A helical surface that sets charged side chains among tyrosines and aliphatic groups poses a chemical problem: a binder must cover the nonpolar patches without stranding the charges between them. The surface here belongs to the regulatory protein RecX from Anaerolineae, possibly a single domain of it, and the binder is a nanobody. All structures and binding outcomes below come from computation, not measurement.

Target sequence: MLQSKKRVADAIDYLQEQATLDAAYRRDDDIVHYEKIILVLKRMGYRRAVAYLKTEAAIWRAMKRKQEYDLYRVVLNMVLPPK

Starting nanobody: QVQLVESGGGSVQAGGSLRLSCAASGNTVSEYNMGWFRQAPGKEREGVAALYLSTGSTYYADSVKGRFTVSLDNAKNTVYLQMNSLKPEDTALYYCAALDAGLRFRGISEYLFVYWGQGTQVTVSA

Predicted complex (target, then binder):
Amino acid sequence: MLQSKKRVADAIDYLQEQATLDAAYRRDDDIVHYEKIILVLKRMGYRRAVAYLKTEAAIWRAMKRKQEYDLYRVVLNMVLPPK
Amino acid sequence: QVQLVESGGGSVQAGGSLRLSCAASGNTVSEYNMGWFRQAPGKEREGVAALYLSTGSTYYADSVKGRFTVSLDNAKNTVYLQMNSLKPEDTALYYCAALDAGLRFRGISEYLFVYWGQGTQVTVSA
């Protein structure tokens, strides 16, 4: 439990850094993805947040949207227990 | 999606050199930030070197700086790790890893990489 809270906090920190670094490089559509995922991680319980992330990863994979898929996979890698 | 295959591992005496290759298929390596990781027996996997195409930067772990060099050959769709002045402590299973170049990050952590090869063994004898 404490480990999952730390992993979620680390993922939020990562997403906040991405939004900051991308402000000059990318337009607002990528920033919306980061902020949406942050809100999910802050407002949903852990199990629901993980289920949401898995669903989004599957959707973006099916749409062949590489950058979006990779984003959700990185967040999942950070919040799930180590293998 | 991209598939990664490492090669070039083997056994070498201390002080020797090896060049590892990471051949990519399915996508062009220029679409990715590329990293090299290693895992010695009984240890956690650690980042060794990376080429961040998003920034044009390279990263090297302190233990390999000045001895290892990462490079890219776009024509062969391959990333290399040149390993010089090898030490027994470099003995490990070496992995190539990739992440979409549009995602930015600092440092090198395995959690930041999505696609992974199967690994190639490097053994350095005293």

Numbering runs sequentially along each chain, not by an antibody scheme. Replacements are always in the binder, and each round builds on the baseline, the best design so far, which is initially the starting nanobody.

Round 1 makes E31S in CDR1 and Y111D in CDR3. The backbone of E31 hydrogen-bonds to target K66, while Y111 rests against target N77 and M78 and makes a backbone hydrogen bond to N77. Set against the baseline, the variant is predicted to bind less well. Its pose is too uncertain to read new contacts, and neither replacement can be singled out.

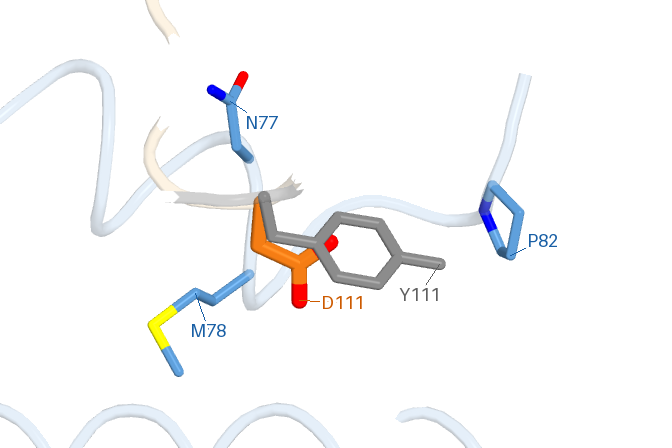
Y111D overlaid on the baseline pose near target N77, M78 and P82, with the old side chain gray, the new one orange and target residues blue. Throughout, dashed lines are the polar contacts of just the one model drawn; the text goes by what most predictions agree on, which may be fewer bonds.

Round 2 pairs Y32P in CDR1 with F105W in CDR3. Y32 lies against target K66, and F105 only grazes target Y14 and Q18. The predicted direction of binding is downward, and no dependable pose emerges. Proline may constrain CDR1 awkwardly, or tryptophan may be too bulky.

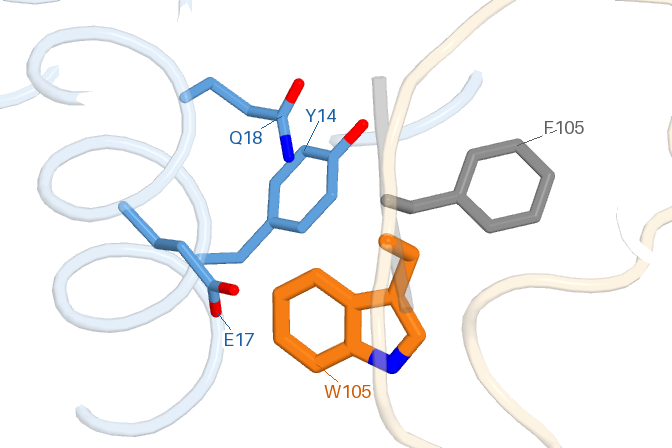
F105W beside target Y14, E17 and Q18.

Round 3 combines E31Q, at the backbone bond to target K66, with G102S in CDR3, where glycine brushes target R26 and Q67. Introducing the pair lowers predicted affinity and leaves the placement unresolved. Losing an acid near a lysine could matter, as could losing glycine's backbone freedom.

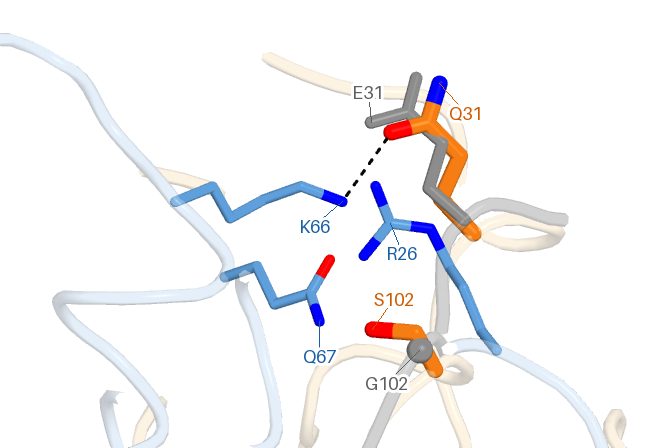
G102S and E31Q with target R26, K66 and Q67.

Round 4 makes Y111D and F113W in CDR3. Both original residues hydrogen-bond through their backbones to target N77, and Y111 also touches M78. Modelled binding is inferior to the baseline's, with no reliable pose. Backbone bonds can survive a change of side chain in principle, so altered packing or loop shape is a possible cause.

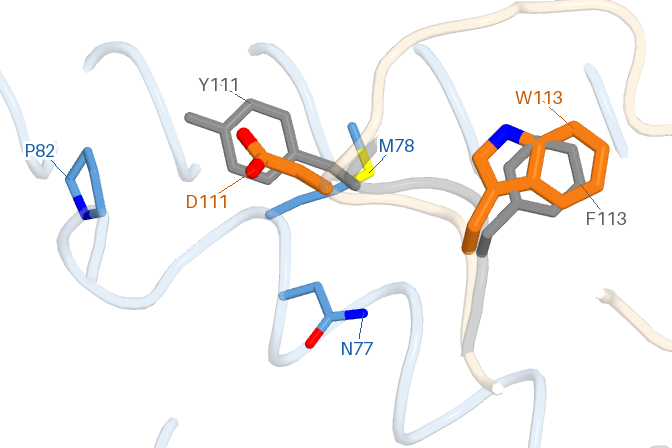
Y111D and F113W overlaid on the baseline pose near target N77, M78 and P82.

Round 5 tests Y115R alone. This CDR3 tyrosine packs against target Y69 and D70 and hydrogen-bonds to D70. Predicted binding goes down, and the variant cannot be placed with confidence. Arginine might seem a natural partner for aspartate, but it probably cannot reproduce a flat ring with a well-positioned hydroxyl, and it brings positive charge toward target K66 and R73.

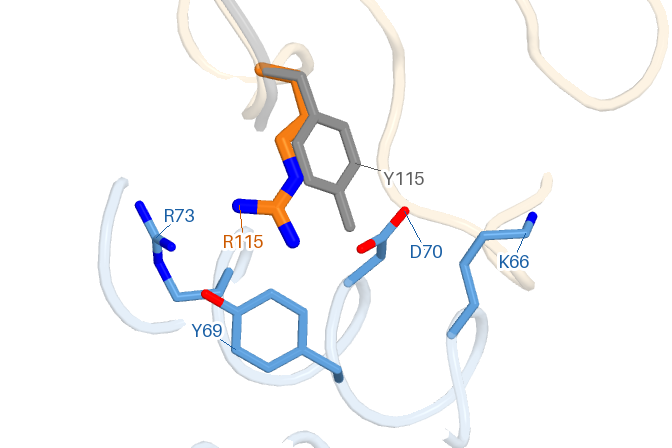
Y115R overlaid on the baseline pose among target K66, Y69, D70 and R73.

Round 6 isolates Y111D, removing the ring that lies on target N77 and M78. The replacement lowers computed affinity, again without a trustworthy pose. In this background, a small charged group apparently cannot stand in for the ring. That alone could account for rounds 1 and 4, which therefore say little about E31S or F113W.

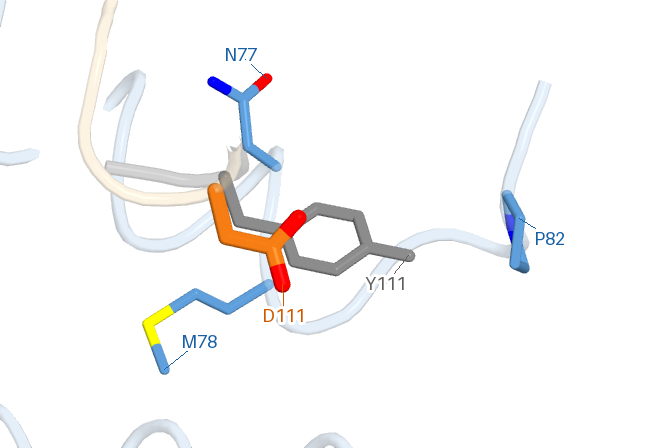
Y111D alone, overlaid on the baseline pose near target N77, M78 and P82.

Round 7 enlarges neighboring CDR3 residues with V114F and Y115W. V114 sits against target D70 and R73, and Y115 against Y69 and D70. The variant is predicted to be the poorer binder, and its contacts remain uncertain. Larger rings may crowd this helix face, and tryptophan lacks the tyrosine hydroxyl.

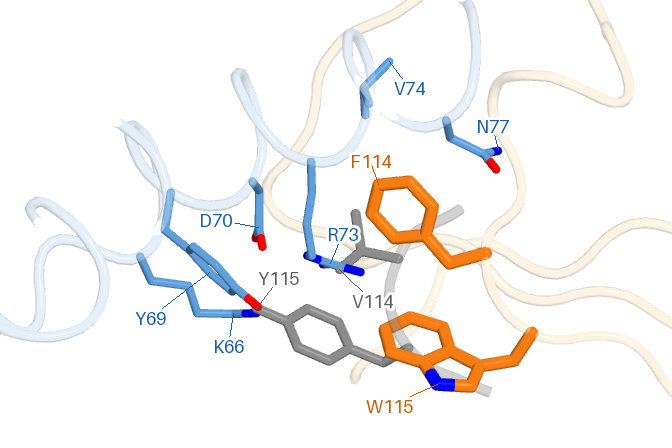
V114F and Y115W near target Y69, D70, R73 and V74.

Round 8 makes L99I and Y115L in CDR3. L99 skims target D70 and V74, while Y115 both packs and hydrogen-bonds at D70. Expected binding moves downward, with no settled pose. Leucine offers neither a ring nor a polar group, a plausible cost, though the effect of isoleucine cannot be separated. The starting nanobody is still the baseline.

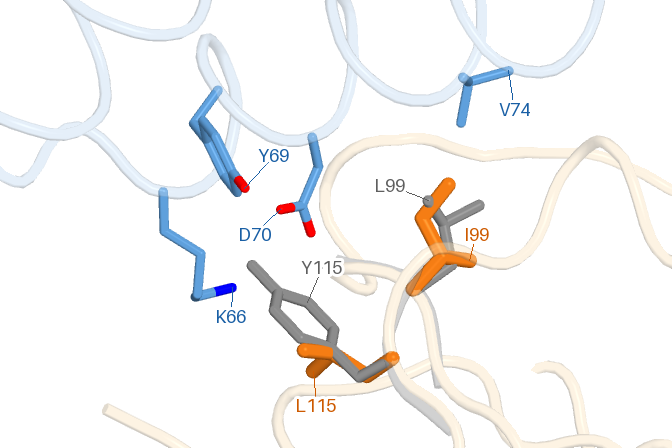
Y115L and L99I overlaid on the baseline pose near target K66, Y69, D70 and V74.

Round 9 joins S54R in CDR2 with F113W. S54 has no persistent target contact, and F113 makes its backbone bond to target N77. Introducing the pair raises predicted affinity, and both replacements enter the baseline.

The new contacts look unpromising: R54 lies near the like charge of target R27, and W113 only grazes N77. Elsewhere, however, binder E31 gains a salt bridge to target K66, binder L99 packs against target D70, and binder F105 settles onto target Y14, although binder R104 leaves target L21. The benefit may come from a reseating of the loops, and neither replacement can take the credit alone.

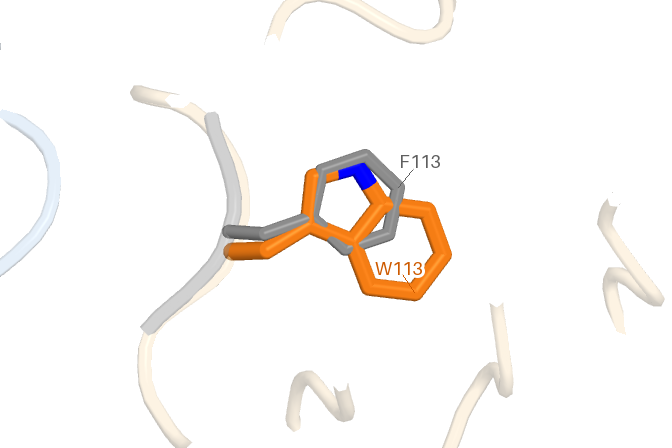
F113W, with no target residue close enough to be drawn.

Round 10 makes D100N and Y115F in CDR3. D100 packs against target K66, Q67 and D70, with a backbone hydrogen bond to D70 despite their like charges. Y115 retains its contacts with target Y69 and D70. Predicted binding is far inferior to the baseline's, and no credible pose remains. Both replacements preserve shape, which suggests that the acid near K66, the hydroxyl near D70, or both are important.

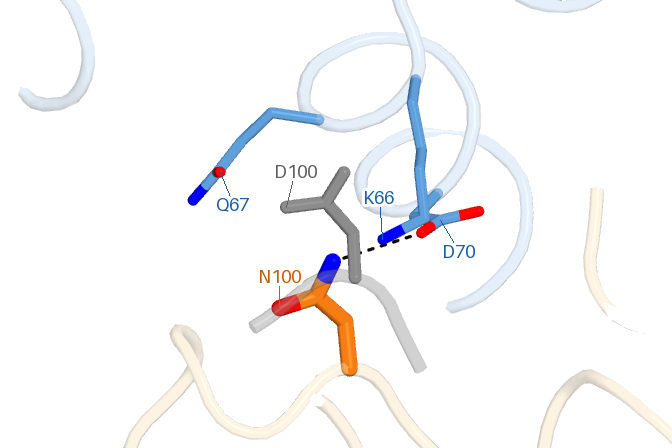
D100N with target K66, Q67 and D70.

Round 11 pairs E31Q with Y115K. E31 now forms a salt bridge with target K66, and Y115 lies on target Y69 and D70. Modelled binding falls steeply, and the pose is undetermined. Glutamine cannot form that ion pair, and lysine, like arginine before it, is probably a poor substitute for the ring.

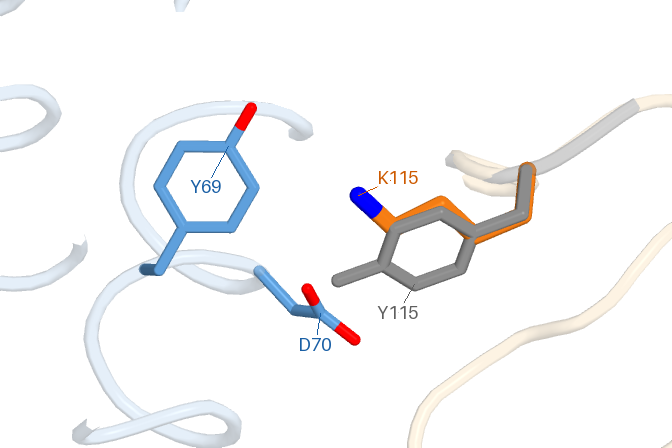
Y115K overlaid on the baseline pose beside target Y69 and D70.

Round 12 makes G102T and F105Y. In this baseline, the G102 backbone hydrogen-bonds to target R27, and F105 nestles among target Y14, Q18, Y34, L71 and V74. The pair sharply lowers predicted affinity, leaving no firm placement. A branched residue may distort the loop at the glycine, or the added hydroxyl may suit a largely nonpolar pocket badly. Rounds 2 and 3 fit either reading without deciding between them.

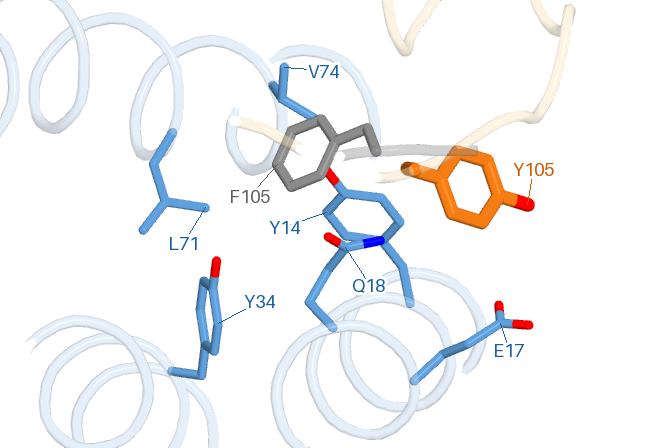
F105Y among target Y14, Q18, Y34, L71 and V74.

Round 13 introduces T55D in CDR2 and S109R in CDR3. Neither original residue touches the target consistently. The variant's predicted binding is superior, and it becomes the baseline. The new side chains also make no steady contact, so the interface does not explain the gain. An effect on loop conformation or longer-range electrostatics is conceivable.

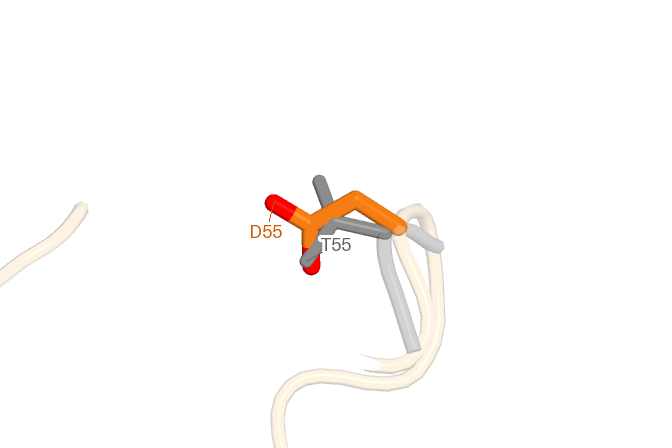
T55D, with no target residue within drawing range.

Round 14 tests I108L alone, at a CDR3 position with no lasting target contact. The computed direction of binding is upward, and leucine is carried forward. L108 also stays off the target, and binder E31 loses its packing against target K66, so contacts offer no explanation. Moving the side-chain branch away from the backbone may let the loop sit more comfortably.

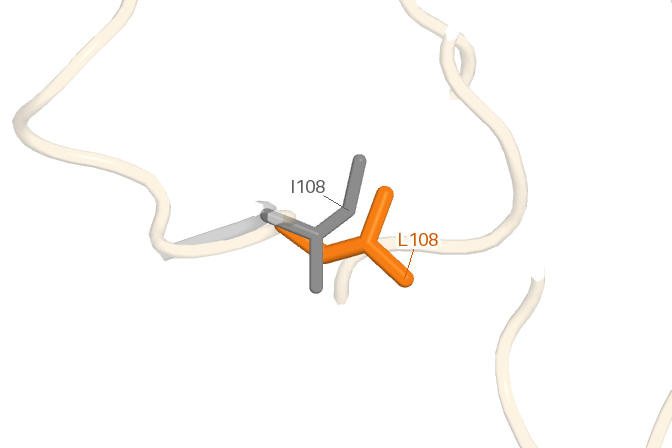
I108L, with no target residue near enough to show.

Round 15 combines D100K and Y115R. D100 forms a salt bridge to target K66 alongside its contacts with Q67 and D70, and Y115 packs and hydrogen-bonds as before. Introducing both greatly lowers expected affinity, and the complex has no convincing pose. Lysine could relieve repulsion from target D70, but it would face the positive K66, and Y115R has already fared poorly alone.

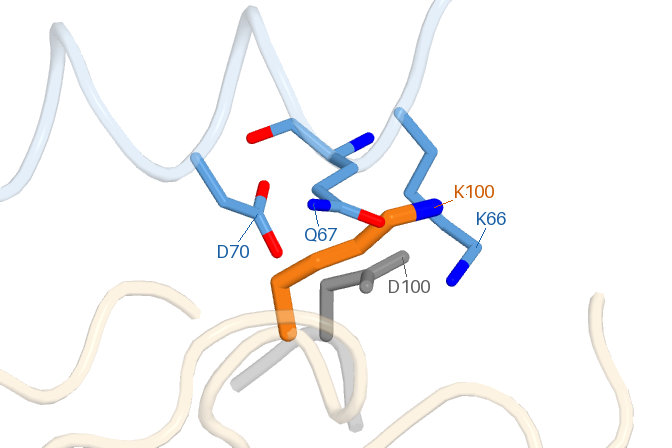
D100K overlaid on the baseline pose near target K66, Q67 and D70.

Round 16 makes L53T in CDR2 together with Y111D. L53 has no stable target contact, while Y111 packs on target N77 and M78 and keeps its backbone bond to N77. Against the baseline, the variant is predicted to bind better, and both replacements are kept.

T53 remains off the target, and D111 preserves the backbone bond and the packing on both residues, so the contacts do not explain the improvement. The contrast with round 6 suggests that the ring is dispensable once the accumulated replacements, or L53T itself, support the loop. Whether aspartate helps or is merely tolerated is unknown.

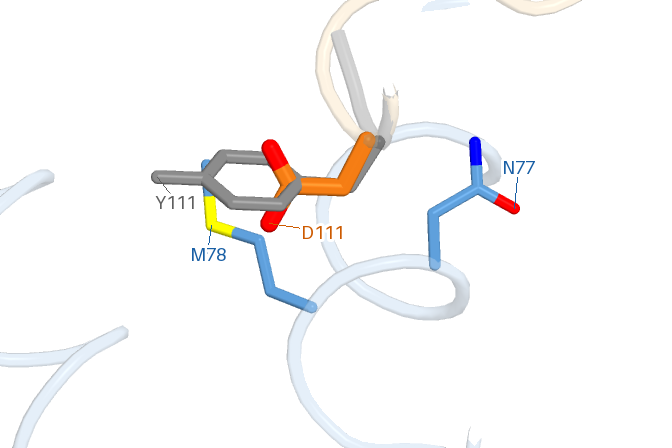
Y111D beside target N77 and M78.

The round 16 design is the best overall, carrying L53T, S54R, T55D, I108L, S109R, Y111D and F113W. It is predicted to bind far better than the start, with a confidently modelled interface.

Final nanobody: QVQLVESGGGSVQAGGSLRLSCAASGNTVSEYNMGWFRQAPGKEREGVAALYTRDGSTYYADSVKGRFTVSLDNAKNTVYLQMNSLKPEDTALYYCAALDAGLRFRGLREDLWVYWGQGTQVTVSA

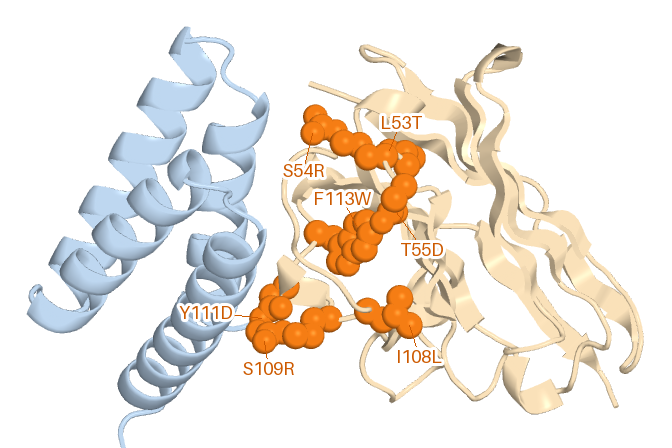
The whole final complex, with the target pale blue, the binder pale orange and the side chains that differ from the start as orange spheres.

The predictions favor a binder that lays CDR3 along the target helix running from K66 to M78. Around target D70, they favor an acid at binder position 100 to pair with K66, and a tyrosine at 115 to pack on Y69 and hydrogen-bond to D70. Binder L103 and V114 supply aliphatic packing nearby, while E31 and Y32 meet K66 from CDR1. Binder F105 fills the pocket lined by target Y14, Q18, Y34, L71 and V74, with L112 also covering Y14. Target N77 takes backbone hydrogen bonds from binder positions 111 and 113, where the acceptable side chain can depend on the rest of the design.

The predictions disfavor replacing Y115, especially with a basic residue. They also argue against removing the acids at 31 and 100, adding a side chain at G102, or enlarging F105 or V114, although those replacements are only tested in pairs. The modelled gains come from rounds that leave this core intact and vary its surroundings, in CDR2 and CDR3 positions 108 to 113.